# Shaping a nanobody against SrrA

The target is the transcriptional regulatory protein SrrA from Nocardioides, possibly a single domain of it: MPTVLIVDDDDDVRMVTSLSLSRVGGWDVLEASRGREAIDLARAAQPDAILLDLMMPEMDGITAFGLLQEDAATRHIPVILLTAKSRVGATQPWDGLAVAGVLAKPFSPMQLPGDVAALLGWETT

The starting binder is a 125-residue nanobody: QVQLVESGGGSVQAGGSLRLSCAASGQTDRIFSVGWFRQAPGKEREGVAALYIFLDKTYYADSVKGRFTVSLDNAKNTVYLQMNSLKPEDTALYYCAADDAFILDWPDEDLYAYWGQGTQVTVSA

The predicted pose of the binder on its target:
């Protein structure tokens, strides 16, 4: 049973995402509200994937992703960005980054586990 | 698909109360976001209140706070709008709207996929 770390500074988004992955997806969920906390948890708990919000105070998701990739202890963990929809044709801050995927907000709590699994190549039930 | 049917509209004197119902049918198991909207004659449609299935959070327009209350009856697939201390300016066609996504910007009517036909509320001085 996979463990997923959810990183989002918005309490409501973090709660809904956690309920989606745990109750609909049946996965174990860890939570962080800041990038530093997320990096510490990723090292300590070794989740099977990270859902990472782009816009966070103190350390944004791009910076957090870079630190996760530079660290031998965490660079193997796939990272999916969960972020607001992008303008068509605009350069995105994640262009060229080795993220496992990008998912948009707003998201369907009933569909989110399937979307995550598809990006990571996981079996769903 | 999902069908929404509003009921409970009518005429009341200022200071009175009404309870609107929004009954959902069809593929309702994916519905997460529900909103109430209203349109007064000659005005744009505006958000009144919002709630989310399985999340104990509700939101209200400033003009109705303290007077209106949203609630959910899961067994009947029905959302209610209790309207107390009604004013002539509450006169409008009231709609319920729903979507399967977690809608953070709840007053944005364009984000909701499913709509009822509306029920008229008229408040006389």
């Amino acid at each position: 049973m996979p463990t997923v770390l959810i990183v989002d500074d918005d309490d409501d988004v973090r709660m809904v995402t956690s309920l989606s992955l745990s109750r609909v997806g049946g996965w174990d969920v860890l939570e962080a509200s800041r990038g530093r906390e997320a990096i510490d948890l990723a090292r300590a708990a070794q989740p099977d994937a990270i859902l990472l919000d782009l816009m966070m105070p103190e350390m944004d998701g791009i910076t957090a992703f870079g630190l996760l990739q530079e660290d031998a202890a965490t660079r193997h963990i796939p990272v999916i960005l969960l972020t607001a929809k992008s303008r068509v044709g605009a350069t995105q801050p994640w262009d060229g980054l080795a993220v496992a995927g990008v998912l948009a907000k707003p998201f369907s709590p009933m569909q989110l586990p399937g979307d995550v699994a598809a990006l990571l190549g996981w079996e769903t039930t | 698909q999902v069908q929404l049917v509003e009921s409970g509209g009518g005429s009341v004197q200022a200071g009175g109360s009404l309870r609107l119902s929004c009954a959902a049918s069809g593929q309702t198991d994916r519905i997460f976001s529900v909103g109430w909207f209203r349109q007064a004659p000659g005005k744009e449609r505006e958000g009144v209140a919002a709630l989310y299935i399985f999340l104990d959070k509700t939101y209200y327009a400033d003009s109705v706070k303290g007077r209106f209350t949203v609630s959910l009856d899961n067994a009947k697939n029905t959302v209610y709008l209790q309207m107390n201390s009604l004013k002539p300016e509450d006169t409008a066609l009231y709609y319920c709207a729903a979507d399967d996504a977690f809608i953070l910007d709840w007053p944005d009517e364009d984000l909701y996929a499913y709509w009822g036909q509306g029920t008229q509320v008229t408040v006389s001085a």

The site joins the target's helical residues D12, V13, M15, V16, L19, S20 and Q111 to its loop from P106 to M110. It is largely nonpolar, with D12 supplying a negative charge. All structures and binding effects described here are computed, not measured.

Numbering runs sequentially along each chain, without an antibody scheme. Substitutions are always in the binder, and each step is compared with the reference, the best design so far.

## CDR3 and its neighboring loops

What does F54W+D100N+F102L, spanning CDR2 and CDR3, do to the starting design?

Prediction: This step is expected to be deleterious. Binder F102 originally lies against target D12, V13, V16 and P109, with a backbone hydrogen bond to F107, while binder F54 and D100 hardly engage. The variant has no reliable pose, but losing the F102 ring is a plausible cause.

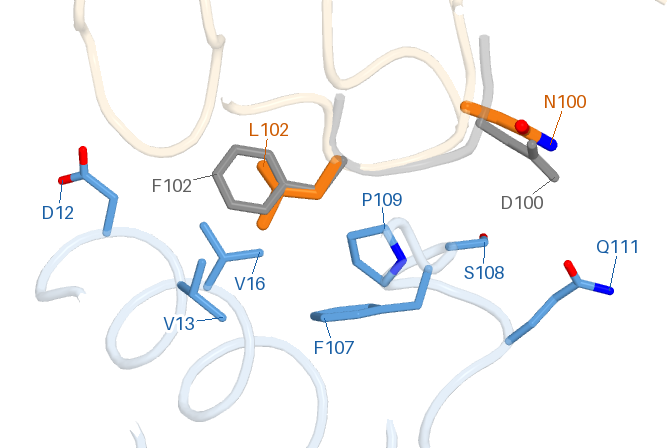
F102L and D100N near target V16, F107 and P109, with old side chains gray, new ones orange and target residues blue. Dashes in these pictures mark polar contacts in a single prediction; the text counts only contacts that most of the models share.

How does F32S+F54L, in CDR1 and CDR2, fare?

Prediction: The pair is predicted to be severely damaging. Binder F32 covers target V16 and P109, which a small serine probably cannot do. The model finds no dependable placement.

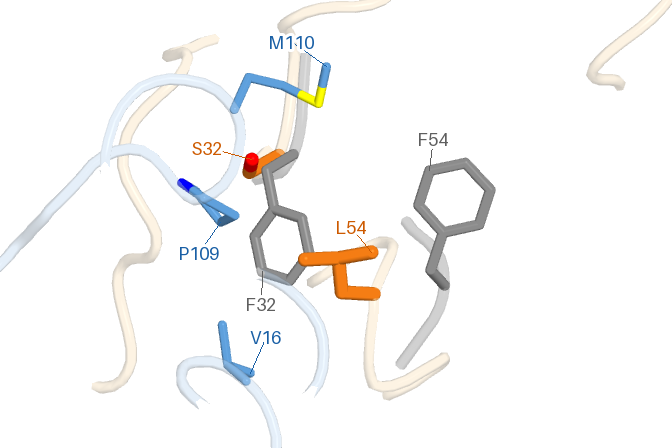
F54L and F32S beside target V16, P109 and M110.

What follows from L55F+Y59K+F102K?

Prediction: A strongly deleterious effect is expected, with the pose left uncertain. Binder L55 rests on target M15 and V16, and binder Y59 hydrogen-bonds to target D12. Both change, and lysine at 102 may bring charge into a nonpolar spot.

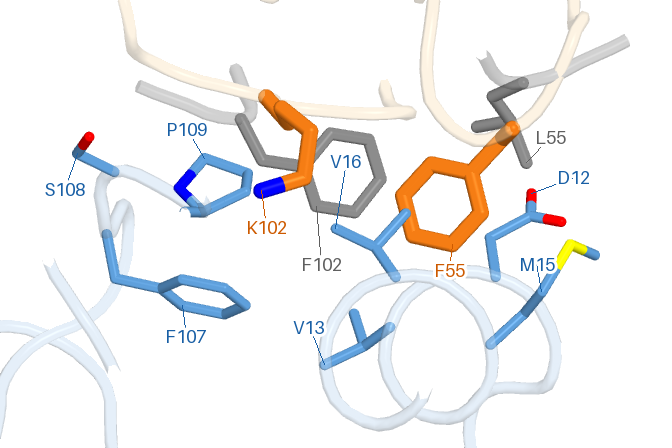
F102K and L55F overlaid on the reference pose, near target M15, V16 and F107.

What about K57R+A101L, which enlarges both side chains?

Prediction: It is predicted to be very damaging. Binder K57 forms a salt bridge with target D12, and binder A101 sits against target P106 and F107. Arginine keeps the charge and leucine stays nonpolar, so shape may matter, though no clear pose confirms it.

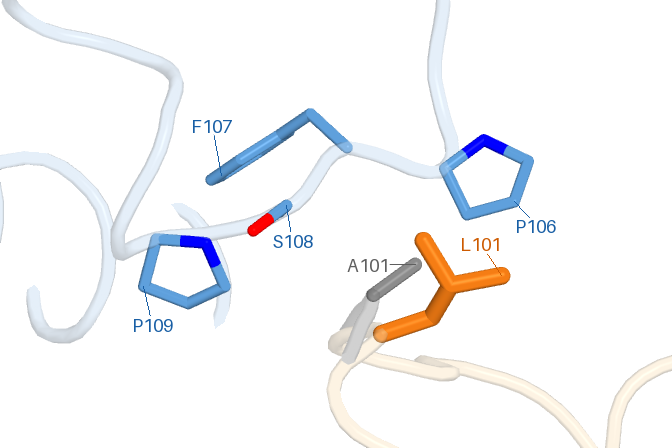
A101L beside the target loop from P106 to P109.

Where does F32Q+A101Y+F102I lead?

Prediction: The combination is modelled as highly deleterious. All these binder positions face the target loop, and the changes leave no convincing complex. Isoleucine may be a poor substitute for the flat ring at 102.

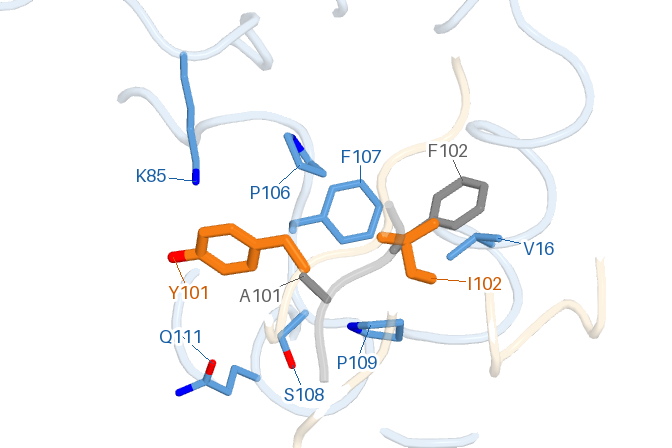
F102I and A101Y near target V16, P106, F107 and P109.

How does the binder respond to R30S+F102H?

Prediction: The change is expected to be severely damaging, and its placement is unresolved. Serine lacks the reach with which binder R30 meets target M110. Histidine keeps a ring at 102, but a more polar one that may suit the target's valines less.

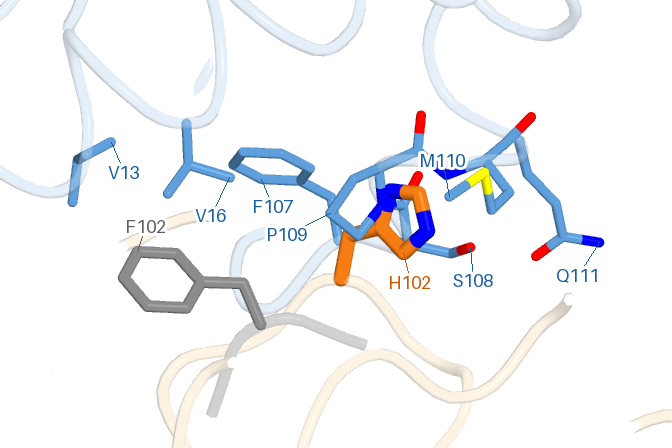
F102H overlaid on the reference pose, near target V13, V16 and F107.

## CDR1 and the target loop

What is the effect of R30D+F32Q+D100L?

Prediction: It is predicted to be strongly deleterious. Binder R30 and F32, which touch target M110 and P109, change together, while D100 only grazes the loop. Without a trustworthy pose, their contributions cannot be separated.

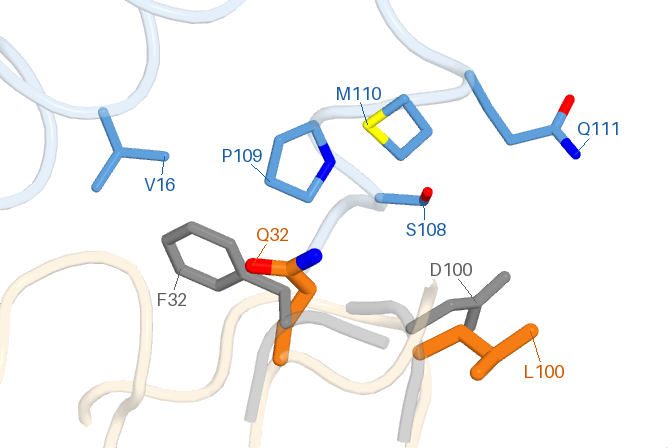
F32Q and D100L near target V16, S108, P109 and M110.

What if leucine replaces aromatic residues, in F32L+Y59L?

Prediction: This step is computed to be very damaging. Leucine at binder position 59 cannot supply tyrosine's hydrogen bond to target D12, and the packing at 32 changes too. No firm pose emerges.

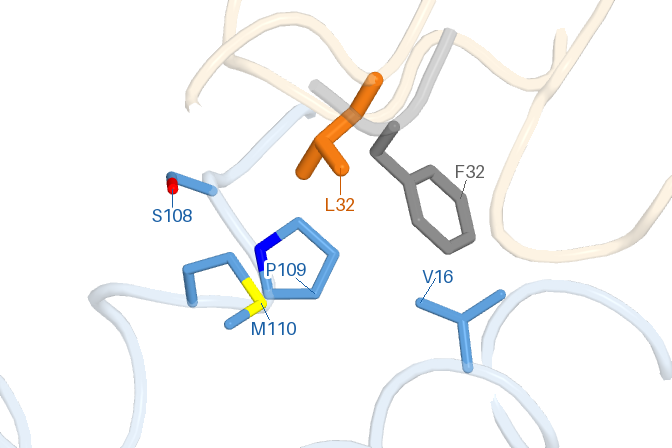
F32L beside target V16, P109 and M110.

What happens with D29M+R30H, confined to CDR1?

Prediction: The pair is predicted to be highly deleterious. Binder D29 brushes target M110 and binder R30 leans on it. The variant cannot be placed reliably, and these modest contacts do not explain so large a loss.

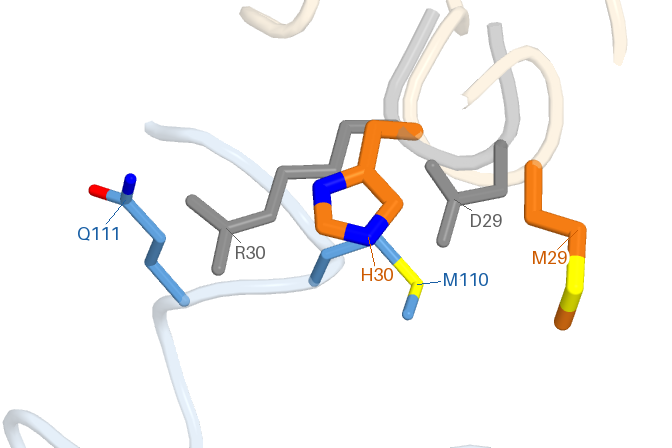
R30H and D29M near target M110 and Q111.

## CDR2, CDR3 and the target helix

How does F54L+Y59N+F102L compare?

Prediction: It is expected to be deleterious. Binder L54 gains target L19, S20 and M110, and L102 keeps the backbone bond and nonpolar packing. However, N59 and L102 both lose touch with target D12, which may outweigh the gains, even with binder L104 now reaching it.

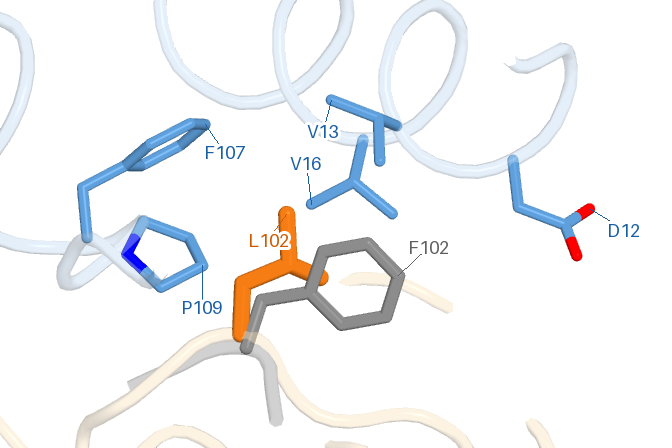
F102L among target D12, V13, V16, F107 and P109.

What does F32Q+L55I+A101R bring?

Prediction: The set is predicted to be beneficial and becomes the reference. Binder Q32 keeps target P109 but releases V16, while binder F54 now settles on V16, L19 and S20. I55 preserves leucine's contacts, and the longer R101 adds target S108 to P106 and F107. No substitution can be credited alone, but F32Q, present in earlier losses, evidently can work in other company.

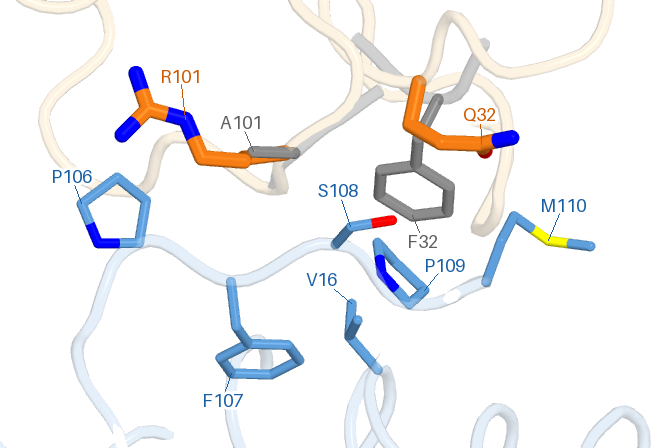
A101R and F32Q near target V16 and the loop from P106 to M110.

What comes of adding acidic residues through I55E+R101E?

Prediction: A severely damaging effect is expected, with no settled pose. Glutamate at binder position 55 would face nonpolar target M15 and V16, close to acidic D12, a likely mismatch. The charge at 101 also reverses.

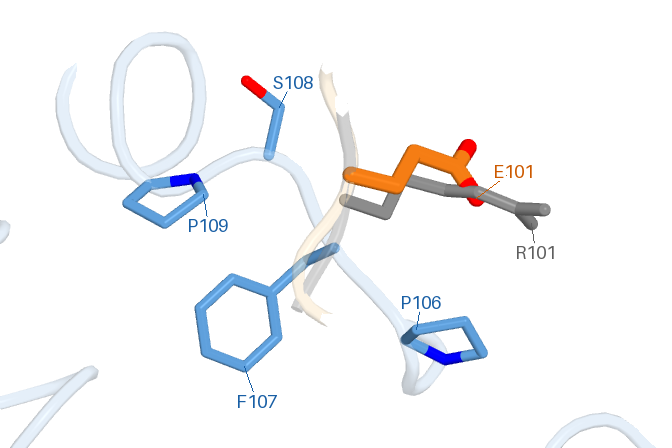
R101E beside the target loop from P106 to P109.

And smaller side chains, with F54L+L104A?

Prediction: This pair is predicted to be advantageous and is carried forward. Binder L54 keeps only target L19 and P109 from phenylalanine's broad footprint, and A104 gives up target D10 and nearly leaves V13. Binder R30 gains target M110 and I55 gains D12, while F102 loses P109. Less bulk may let the loops seat better. F54L also appears in losing steps, so context seems to matter.

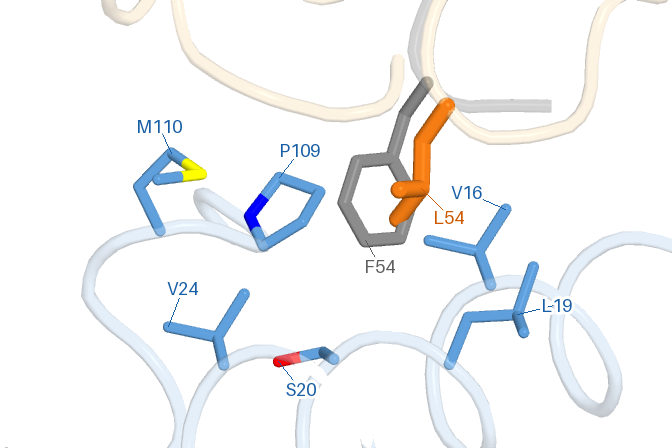
F54L near target V16, L19, S20 and P109.

## Around and within CDR3

What does S33T+D108N, in CDR1 and CDR3, do?

Prediction: It is modelled as beneficial, giving a new reference. Neither binder position steadily touches the target before or after, yet binder F102 regains target P109. The effect may be indirect, through loop shape.

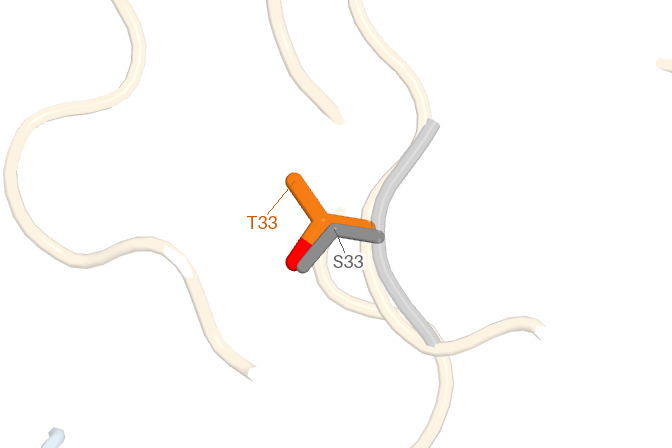
S33T, with no target residue close enough to be drawn.

How does K57R+F102L+L111R fare on this background?

Prediction: The step is predicted to be strongly deleterious, and the pose becomes uncertain. It alters binder K57's salt bridge to target D12 and removes the F102 ring, likelier causes than changing binder L111, which only skims target P106.

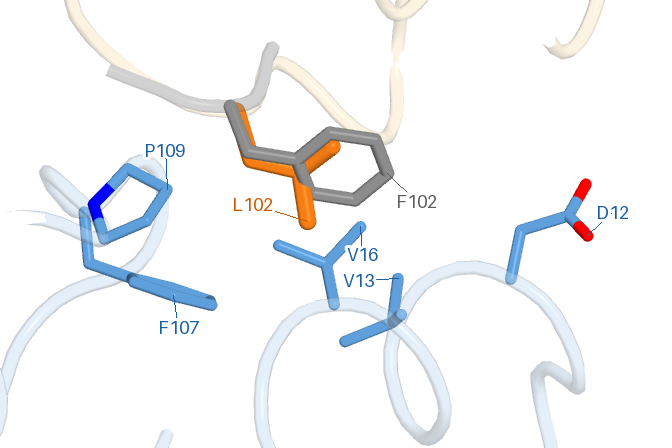
F102L near target V13, V16, F107 and P109.

What about R101V+I103L, on either side of binder F102?

Prediction: The pair is expected to be very damaging. Binder R101 runs along target P106, F107 and S108, and binder I103 rests on P106. Valine's shorter reach or leucine's different branching may disturb this fit, but no reliable structure shows which.

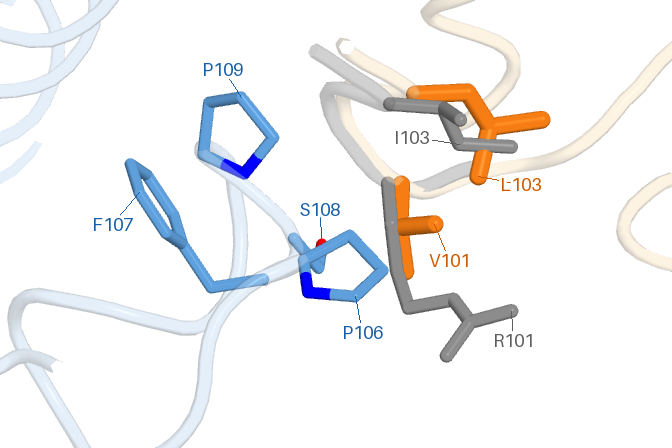
R101V and I103L beside target P106, F107 and S108.

What does a larger ring bring, in Y52N+F102W?

Prediction: This change is computed to be highly deleterious. Binder W102 keeps the backbone bond but loses target P109, and binder I103 loses target P106, suggesting that tryptophan displaces CDR3. Binder position 52 merely shifts a faint contact from target D12 to V16.

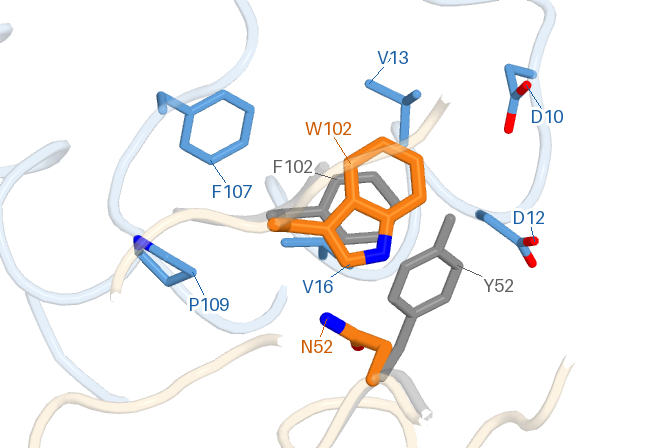
F102W and Y52N near target D12, V13, V16 and P109.

And a hydroxyl on the ring, paired with glycine, in D100G+F102Y?

Prediction: It is predicted to be severely damaging. Binder Y102 loses target D12 but keeps its other contacts, and G100 grazes the target loop as before. Such small differences hardly explain the loss, though glycine's flexibility or an awkwardly placed hydroxyl could contribute.

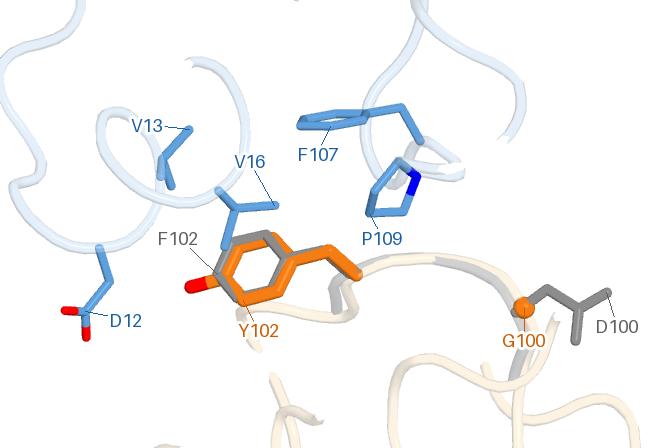
F102Y and D100G near target D12, V16, F107 and P109.

## What the target asks of a binder

The best design carries F32Q+S33T+F54L+L55I+A101R+L104A+D108N and is predicted to be far better than the start, with a confidently modelled interface: QVQLVESGGGSVQAGGSLRLSCAASGQTDRIQTVGWFRQAPGKEREGVAALYILIDKTYYADSVKGRFTVSLDNAKNTVYLQMNSLKPEDTALYYCAADDRFIADWPNEDLYAYWGQGTQVTVSA

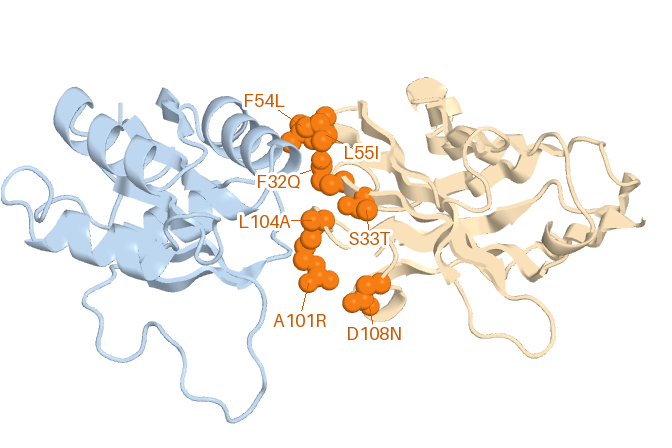
The final complex, with the target pale blue, the binder pale orange and side chains that differ from the start as orange spheres.

The predictions favor phenylalanine at binder position 102, spanning target D12, V13, V16 and P109 while its backbone bonds to F107. Every replacement fares worse, although none is tested alone. They also favor keeping binder K57 and Y59 as the salt-bridge and hydrogen-bond partners of target D12.

On the target helix, medium-sized nonpolar side chains are preferred: binder L54 on V16 and L19, and I55 on M15 and V16. Along the target loop, the favored set is binder R101 across P106 to S108, I103 on P106, Q32 on P109 and R30 on Q111, with a small alanine nearby at binder position 104.

The predictions argue against making binder positions 55 and 101 acidic together, reshaping the ring at 102, or disturbing the partners of target D12. Because the substitutions come in groups, these preferences are firmest for the combinations tried.